Mutating a nanobody against a MazEF toxin

The target is the mRNA-degrading endonuclease toxin of a MazEF toxin-antitoxin module from Streptomycetaceae.

Target sequence: MTEIQRGSVWRVPTVGRDRTVLVVQHNAVIKHHPGGVACLIIQEVEDARDTLLTVVIEEPVRGAVMASDGHQFRPLRFEQGKCLGYLSAEDMERVNTALRAALDL

Starting nanobody, numbered sequentially along the chain: QVQLQESGGGLVQAGGSLRLSCKASGIDVSNYVMTWYRQAPGKERELVALIFPFGFIETVDSVKGRFTISRDNVQNTVYLEMNNLKPEDTAVYYCNALNLSTKVRYWGQGTQVTVSS

Computed backbone of the complex, before any changes:
């Protein structure tokens, strides 16, 4: 199984349907903290609100990352899912900026 | 009434460790962005570490690898574990709770951390 790392995009099974998620948690926390992995849900671009907290990406999948739509997934969910690829460093920095903007910092 | 009470500060030698606690009443810490800030004399208050309701943890580069934020939802308490302390970590440390929907913030009174060389 591909290692769960910050910036990776996964299809994970959930109750009712699969979700596409972006891992946003820092790798050291994932490695040393056995709890849930902090992620943002990636929605279809046409389903997403166009806000300052929305980051539209094209790779590894086309979608909208919303800093307001966070969730934890246990590592087992990733074992049952599939890694679809990684955000570029540039897109990940846009996500970082959106997370900090949610704090009104 | 919401209250945040910090504790665990004190005087420690460089290289030492402390654990700060922020006990909350009147809110459930699992529903807030919980943040530790610090302010040294003559400096602006700065973010140290935070934890979101969904579990995302961030720490500033200057303390990364040395400080760890955690949350105990049963005790309604947030912690800052501080290791390998340096004199430049000397400051008053404040706990903050932020509701992302309403943007309402609550602050604690602060706890002094002093690191001697």

Nothing here is measured: every structure and every effect on binding is a computed prediction.

Trial 1. The binder takes F to G at position 52, F to I at position 56 and L to R at position 98. In the starting design, the first parent, F52 and L98 rest on target L103, and F56 lies against target V24, Q25, H26 and L99. The predicted binding outlook is strongly negative. No reliable pose emerges. Removing two rings and placing a charge beside a leucine probably undoes the hydrophobic packing, though the effects cannot be separated.

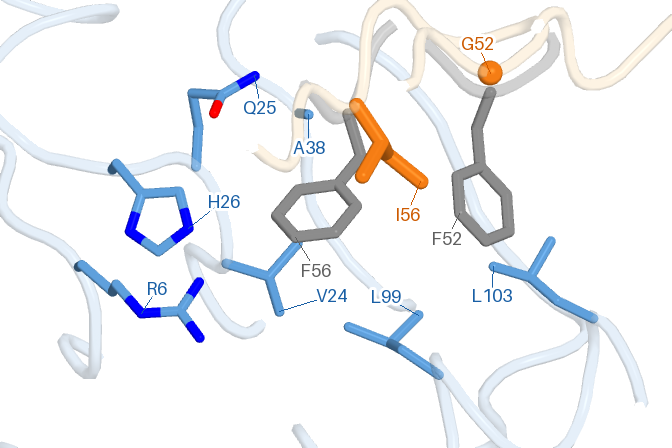
F to I at position 56 and F to G at position 52, overlaid on the parent's pose near target V24, L99 and L103, with old side chains gray, new ones orange and target residues blue. The close-ups each come from a single predicted structure, whose polar contacts are dashed; the text goes by what most predictions agree on, which may be fewer bonds.

Trial 2. The mutation is E to D at position 58, where the binder's glutamate touches and hydrogen-bonds to target H26. When this is modeled, the complex is stabilized, and the variant becomes the parent. D58 keeps those interactions and adds a salt bridge to target R100, while binder L47 replaces F52 against target L103. The shorter side chain seems to place its carboxylate where both polar partners can use it.

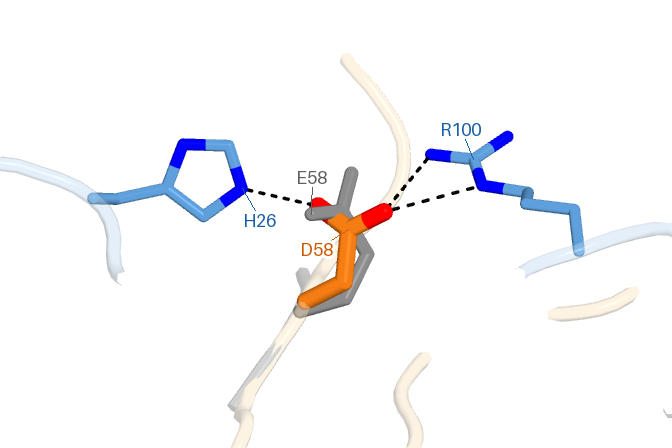
E to D at position 58, with target H26 and R100.

Trial 3. The mutation is F to W at position 54. Binder F54 sits in a pocket of target V24, A38, C39, L40, G70 and H71, with a backbone hydrogen bond to target Q72. With tryptophan, the binder is predicted to bind less avidly, so the parent stays. W54 trades target C39 for L99, binder F52 shifts from target L99 to L103, and binder L47 leaves that leucine. In this parent, the larger ring may unsettle the neighboring packing.

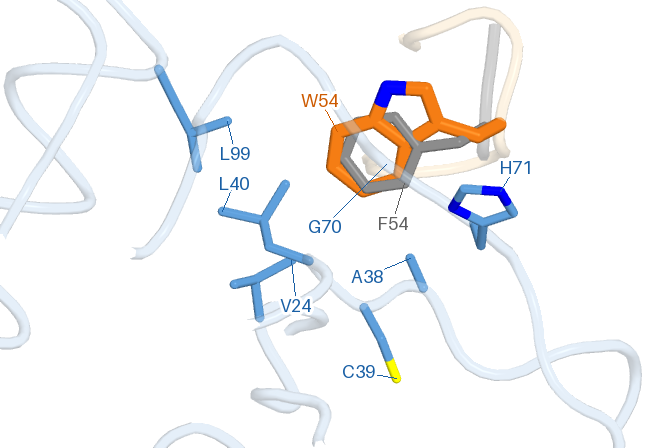
F to W at position 54, among target V24, A38, C39, L40, G70, H71 and L99.

Trial 4. In CDR3, L to F at position 100 replaces a leucine resting on target A102. The computed binding outlook is negative, and the mutation is dropped. Binder F100 keeps that contact and also reaches target L53 and S68. The contacts do not explain the loss, but touching more surface is evidently not enough.

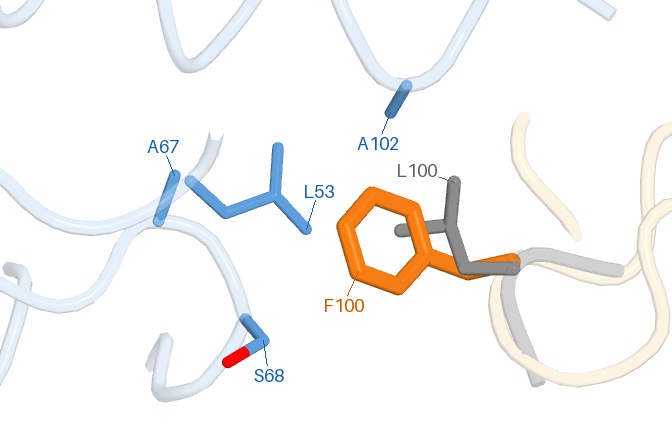
L to F at position 100, with target L53, A67, S68 and A102.

Trial 5. In CDR2, G to E at position 55 replaces a glycine whose backbone hydrogen-bonds to target Q25. The modeled complex is greatly destabilized, and the parent stays. The variant cannot be placed with confidence. A long, charged side chain may fit poorly here, or the loop may need a backbone shape that glycine adopts most easily.

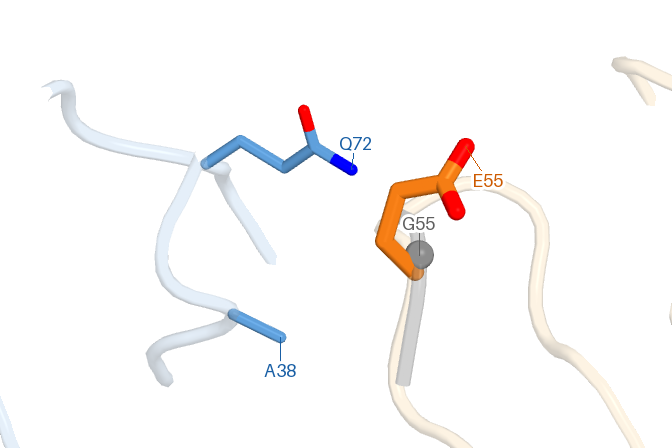
G to E at position 55, overlaid on the parent's pose near target A38 and Q72.

Trial 6. The same glycine, bonded to target Q25, changes again: G to N at position 55. With asparagine, the binder is expected to bind less avidly, and glycine is retained. N55 preserves the backbone bond and leans on target Q72. Binder F54 loses its bond to Q72 and its contact with target V24, and binder L47 leaves target L103. Even a neutral side chain here appears to disturb the seating of the adjacent ring.

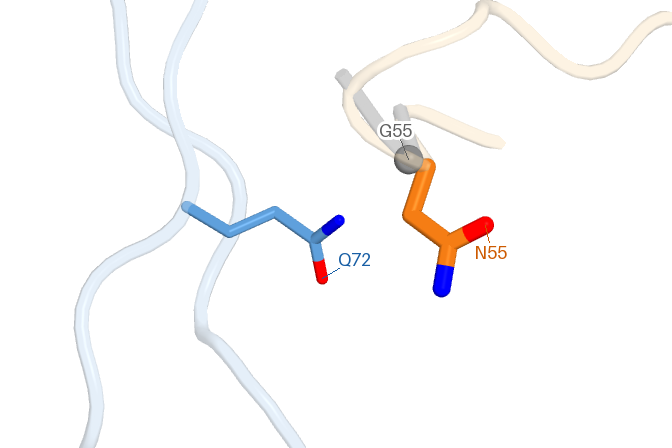
G to N at position 55, beside target Q72.

Trial 7. The binder takes F to Y at position 54 and F to K at position 56. F54 fills the pocket around target L40 and G70, and F56 covers target V24, Q25 and L99. The predicted outlook for binding is very poor, so neither is kept. There is no dependable pose to inspect. A lysine against largely nonpolar surface is a plausible cause, but this pair does not isolate it.

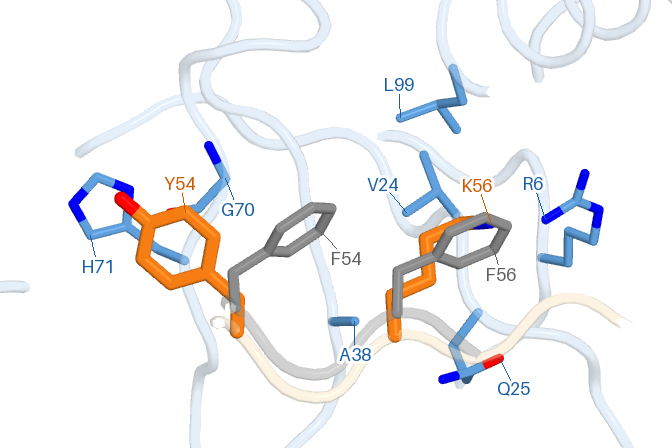
F to Y at position 54 and F to K at position 56, overlaid on the parent's pose near target V24, Q25, G70 and L99.

Trial 8. The binder takes F to Y at position 54 and K to R at position 103. F54 occupies the same pocket, and K103, in CDR3, touches the target's terminal L105. Modeling shows a stabilized complex, and this becomes the parent. Y54 contacts target L40, G70 and H71 and hydrogen-bonds to the backbone of A67, giving up V24, A38, C39 and Q72. Binder R103 adds hydrogen bonds to the backbone of target A102 and L105, and binder L100 reaches target S68. Either mutation's new bonds could explain the gain. Since tyrosine can be accommodated, lysine looks the likelier problem in trial 7.

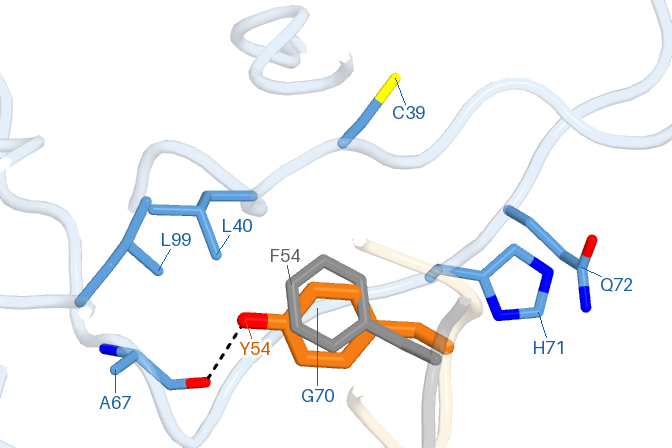
F to Y at position 54, with target L40, A67, G70 and H71.

Trial 9. The mutations are V to D at position 33, F to W at position 52 and R to G at position 103. Binder V33 touches target L103, F52 touches target L99, and R103 holds target A102 and L105. The variant is predicted to bind far less avidly and is set aside. It docks differently, with D33 in a salt bridge to target R77, W52 against target F73 and R77, and G103 making no lasting contact. The new interactions probably cannot repay the loss of the original arrangement.

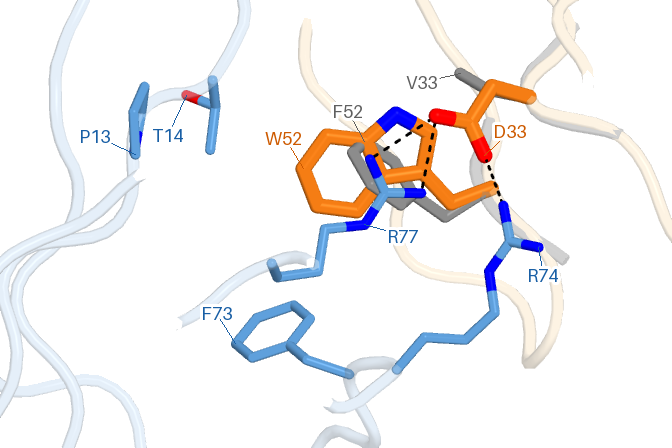
F to W at position 52 and V to D at position 33, with the parent overlaid on the new pose near target F73 and R77.

Trial 10. The mutations are V to A at position 33, Y to W at position 54 and F to Y at position 56. Binder V33 meets target L103, Y54 sits in the pocket bonded to target A67, and F56 covers target V24, Q25 and L99. The computed binding outlook is positive, and all three pass into the parent. W54 spans target V24, A38, L40, G70, H71 and L99 and restores the backbone bond to Q72, while Y56 keeps its predecessor's partners. A33 only grazes target L103, which binder T35 now meets. Binder L47 and L100 lose target R100 and S68, respectively. Tryptophan was unfavorable in trial 3, so its surroundings may now suit it better, or the other mutations may supply the gain.

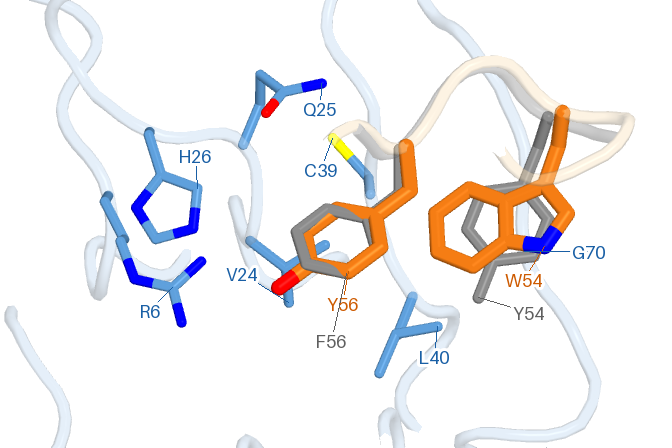
Y to W at position 54 and F to Y at position 56, with target V24, Q25, L40 and G70.

Trial 11. The binder takes Y to N at position 56 and I to R at position 57. Y56 lies on target V24, Q25 and L99, whereas I57 only brushes target Q25, H26 and V29. The modeled complex is severely destabilized, and the parent stays. No convincing pose is found. As in trials 1 and 7, losing the ring at position 56 is a suspect, although the arginine may contribute.

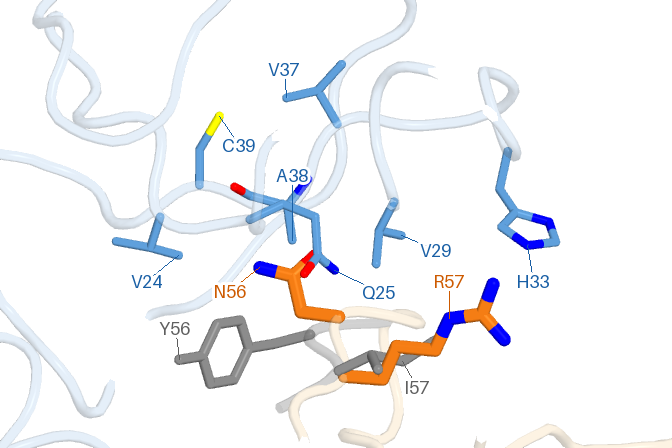
Y to N at position 56 and I to R at position 57, overlaid on the parent's pose near target V24, Q25 and V29.

Trial 12. CDR3 takes L to W at position 98 and R to S at position 103. L98 rests on target L103, while binder R103 bonds to the backbone of target A102 and touches target L105. The binder is expected to bind much less avidly, so both are dropped. W98 meets target A102 instead, binder L50 picks up target L103, and S103 has no stable partner. A bulky ring and a shortened side chain likely loosen the hold on the target's C-terminal end.

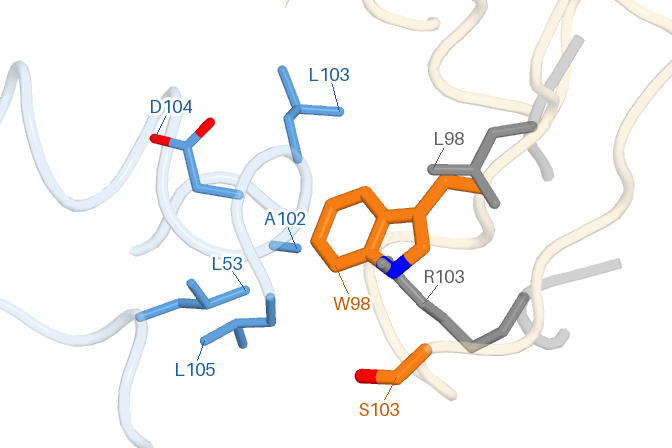
L to W at position 98 and R to S at position 103, with target A102, L103, D104 and L105.

Trial 13. CDR2 takes F to V at position 52 and W to M at position 54. F52 bridges target L99 and L103, and W54 fills the pocket. The predicted binding outlook is sharply negative, and the parent stands. V52 retains only target L103, and M54 only target A38, G70 and the Q72 bond. Binder D58 loses its salt bridge, binder Y56 and L100 replace T35 and L47 on target L103, and binder R105 bonds to the backbone of target D104. The smaller side chains probably leave the interface underfilled.

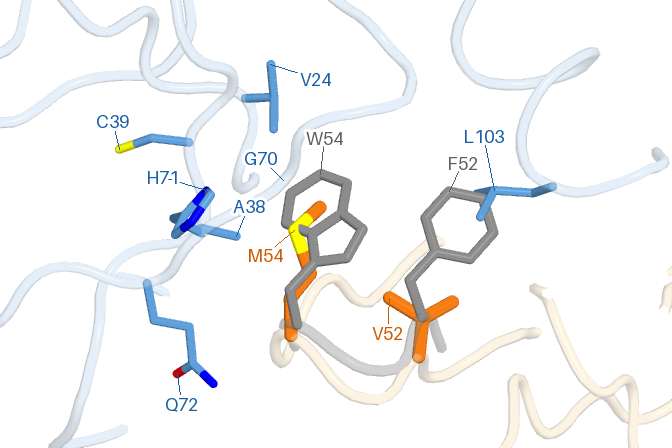
W to M at position 54 and F to V at position 52, with target A38, G70, Q72 and L103.

Trial 14. The binder takes T to Y at position 35 and W to Y at position 54. T35, in CDR1, touches target L103, and W54 spans the pocket out to target L99. When the pair is modeled, the complex is heavily destabilized, and neither is kept. The pose is too uncertain to read. An earlier parent carried Y54, so crowding by Y35 is the likelier explanation, though it is not tested alone.

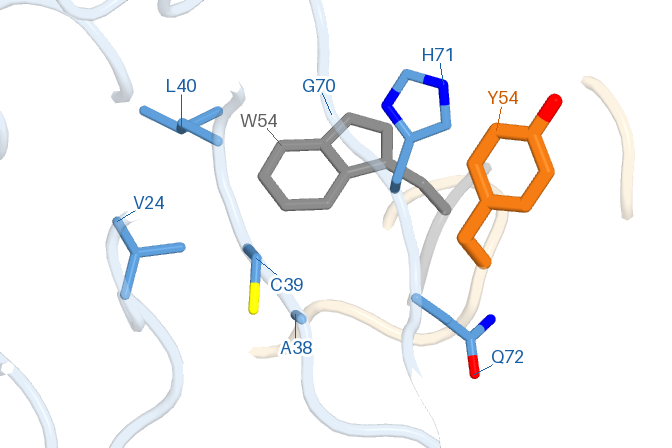
W to Y at position 54, overlaid on the parent's pose near target V24, L40, G70 and H71.

Trial 15. The mutations are N to D at position 31, Y to L at position 56 and I to M at position 57. Binder N31 has no regular partner, Y56 covers target V24, Q25 and L99, and I57 skims target Q25, H26 and V29. The variant is predicted to bind far less avidly and is discarded. Each new residue behaves like the old one, and binder L47 slips off target L103. The contacts hardly explain so large a loss, though leucine may substitute poorly for a flat ring.

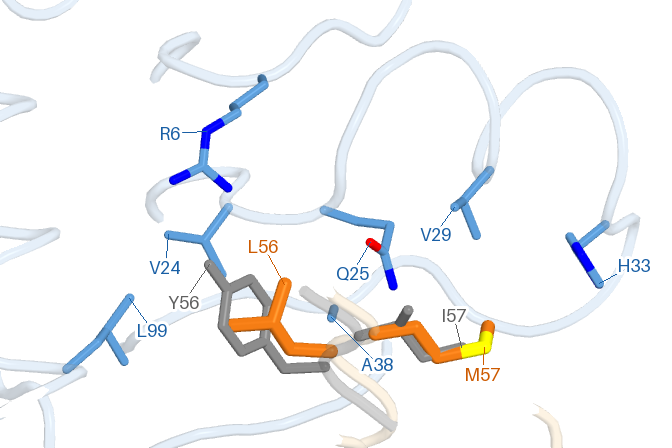
Y to L at position 56 and I to M at position 57, with target V24, Q25, V29 and L99.

Trial 16. The mutations are T to D at position 35, F to L at position 52 and G to F at position 55. Binder T35 touches target L103, F52 touches target L99 and L103, and G55 bonds to target Q25. The computed binding outlook is strongly negative, and the parent stays. D35 disengages, L52 keeps only target L103, and F55 retains its backbone bond while pressing on target Q72. Binder W54 loses target L99 and its bond to Q72, and binder L47 moves from target L103 to L105. New hydrogen bonds to target H26 and D104 apparently cannot offset the disturbed packing.

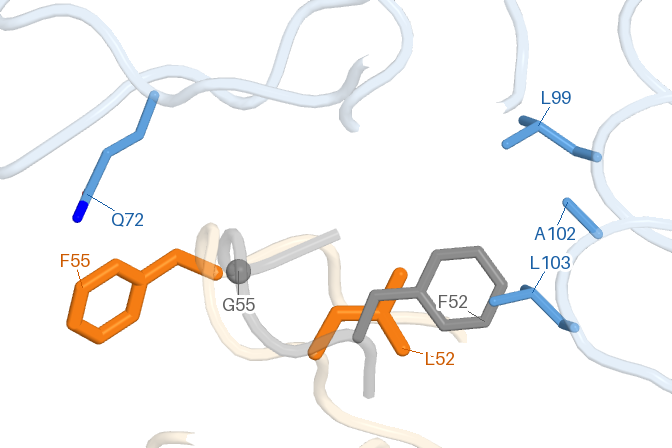
G to F at position 55 and F to L at position 52, with target Q72, L99, A102 and L103.

Trial 17. The mutations are G to R at position 55, L to H at position 100 and R to N at position 105. Binder G55 bonds to target Q25, L100 rests on target A102, and R105 bonds to the backbone of target L103. The modeled complex is much less stable, so none is kept. H100 scarcely reaches its partner and N105 lets go, though binder L47 gains target R100. R55 keeps the backbone bond but lies against target Q72, whose bond to binder W54 disappears. This echoes trials 6 and 16, although the CDR3 losses may matter as much.

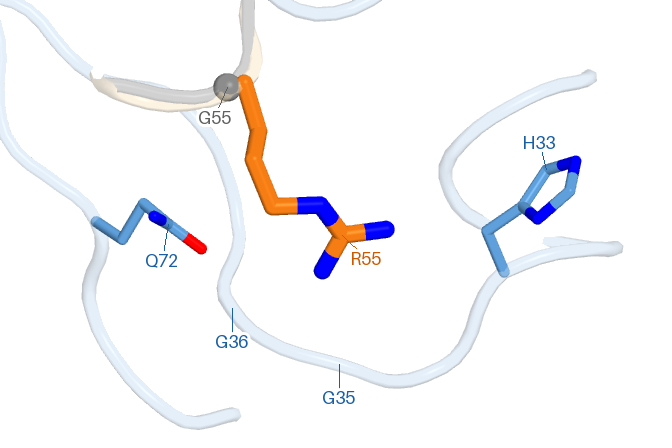
G to R at position 55, with target H33, G35, G36 and Q72.

Trial 18. The mutation is W to F at position 54, where the binder's tryptophan contacts target V24, A38, L40, G70, H71 and L99. With phenylalanine, the binder is expected to bind about as before, and the parent is retained. F54 keeps the backbone bond to target Q72 and every packing partner except L99. In this background, a single ring seems to fill the pocket adequately.

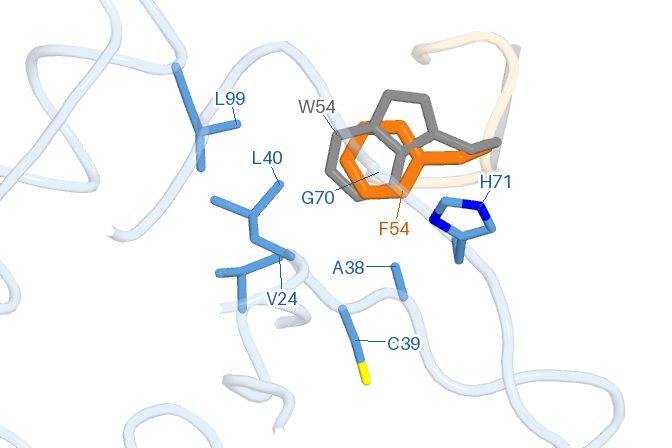
W to F at position 54, among target V24, A38, L40, G70, H71 and L99.

Trial 19. In CDR3, L to Y at position 98 replaces a leucine lying on target L103. The predicted binding outlook is negative, and leucine stays. Y98 touches target L103 and D104, and binder Y37 reaches target L105, but binder R103 loses both target A102 and L105. As with tryptophan in trial 12, a large ring here may disrupt how CDR3 holds the target's tail.

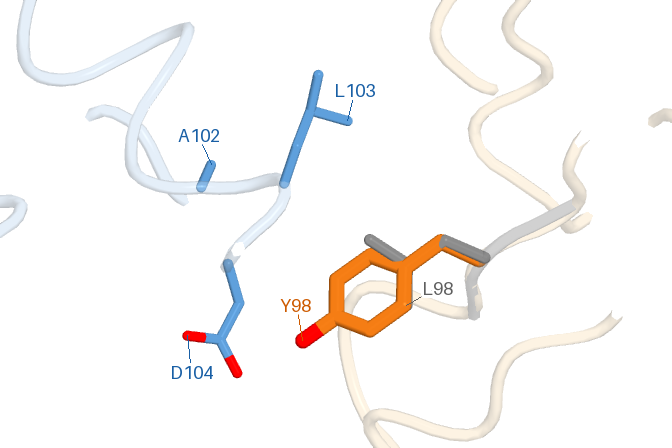
L to Y at position 98, with target A102, L103 and D104.

The best design is the one from trial 10, which has a confidently modeled interface and is predicted to be far better than the start. It carries V to A at position 33, F to W at position 54, F to Y at position 56, E to D at position 58 and K to R at position 103.

Final sequence: QVQLQESGGGLVQAGGSLRLSCKASGIDVSNYAMTWYRQAPGKERELVALIFPWGYIDTVDSVKGRFTISRDNVQNTVYLEMNNLKPEDTAVYYCNALNLSTRVRYWGQGTQVTVSS

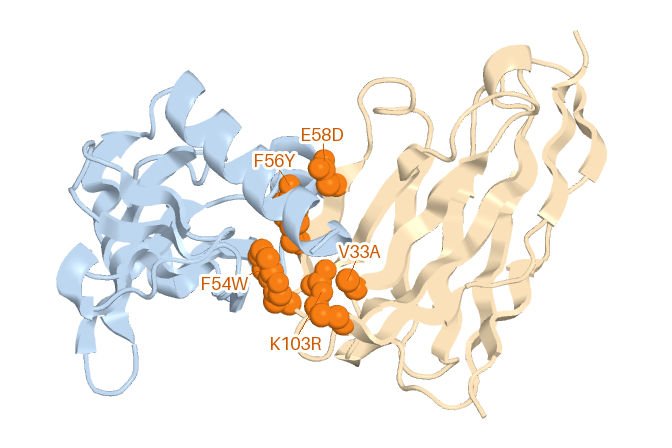
The whole final complex, with the target pale blue, the binder pale orange and side chains that differ from the start as orange spheres.

The predictions favor an aromatic CDR2. Binder position 54 needs a ring for the pocket around target L40, G70 and H71, with the choice among F, Y and W apparently depending on context. Glycine is favored at 55, and F or Y at 56 over target V24, Q25 and L99. F52 covers target L99 and L103, although the evidence for 52 and 56 comes only from combined mutations. Aspartate at 58, paired with target H26 and R100, is the one gain traced to a single mutation.

At the target's C-terminal end, the predictions favor modest side chains: binder T35, L47 and L98 around target L103, and binder L100 on target A102. Arginines at binder positions 103 and 105 supply hydrogen bonds to the target backbone. The changes to avoid appear to be a side chain at 55, loss of the CDR2 rings, new charges in the packing around target L103, and bulky rings at 98 or 100, even when they touch more of the target.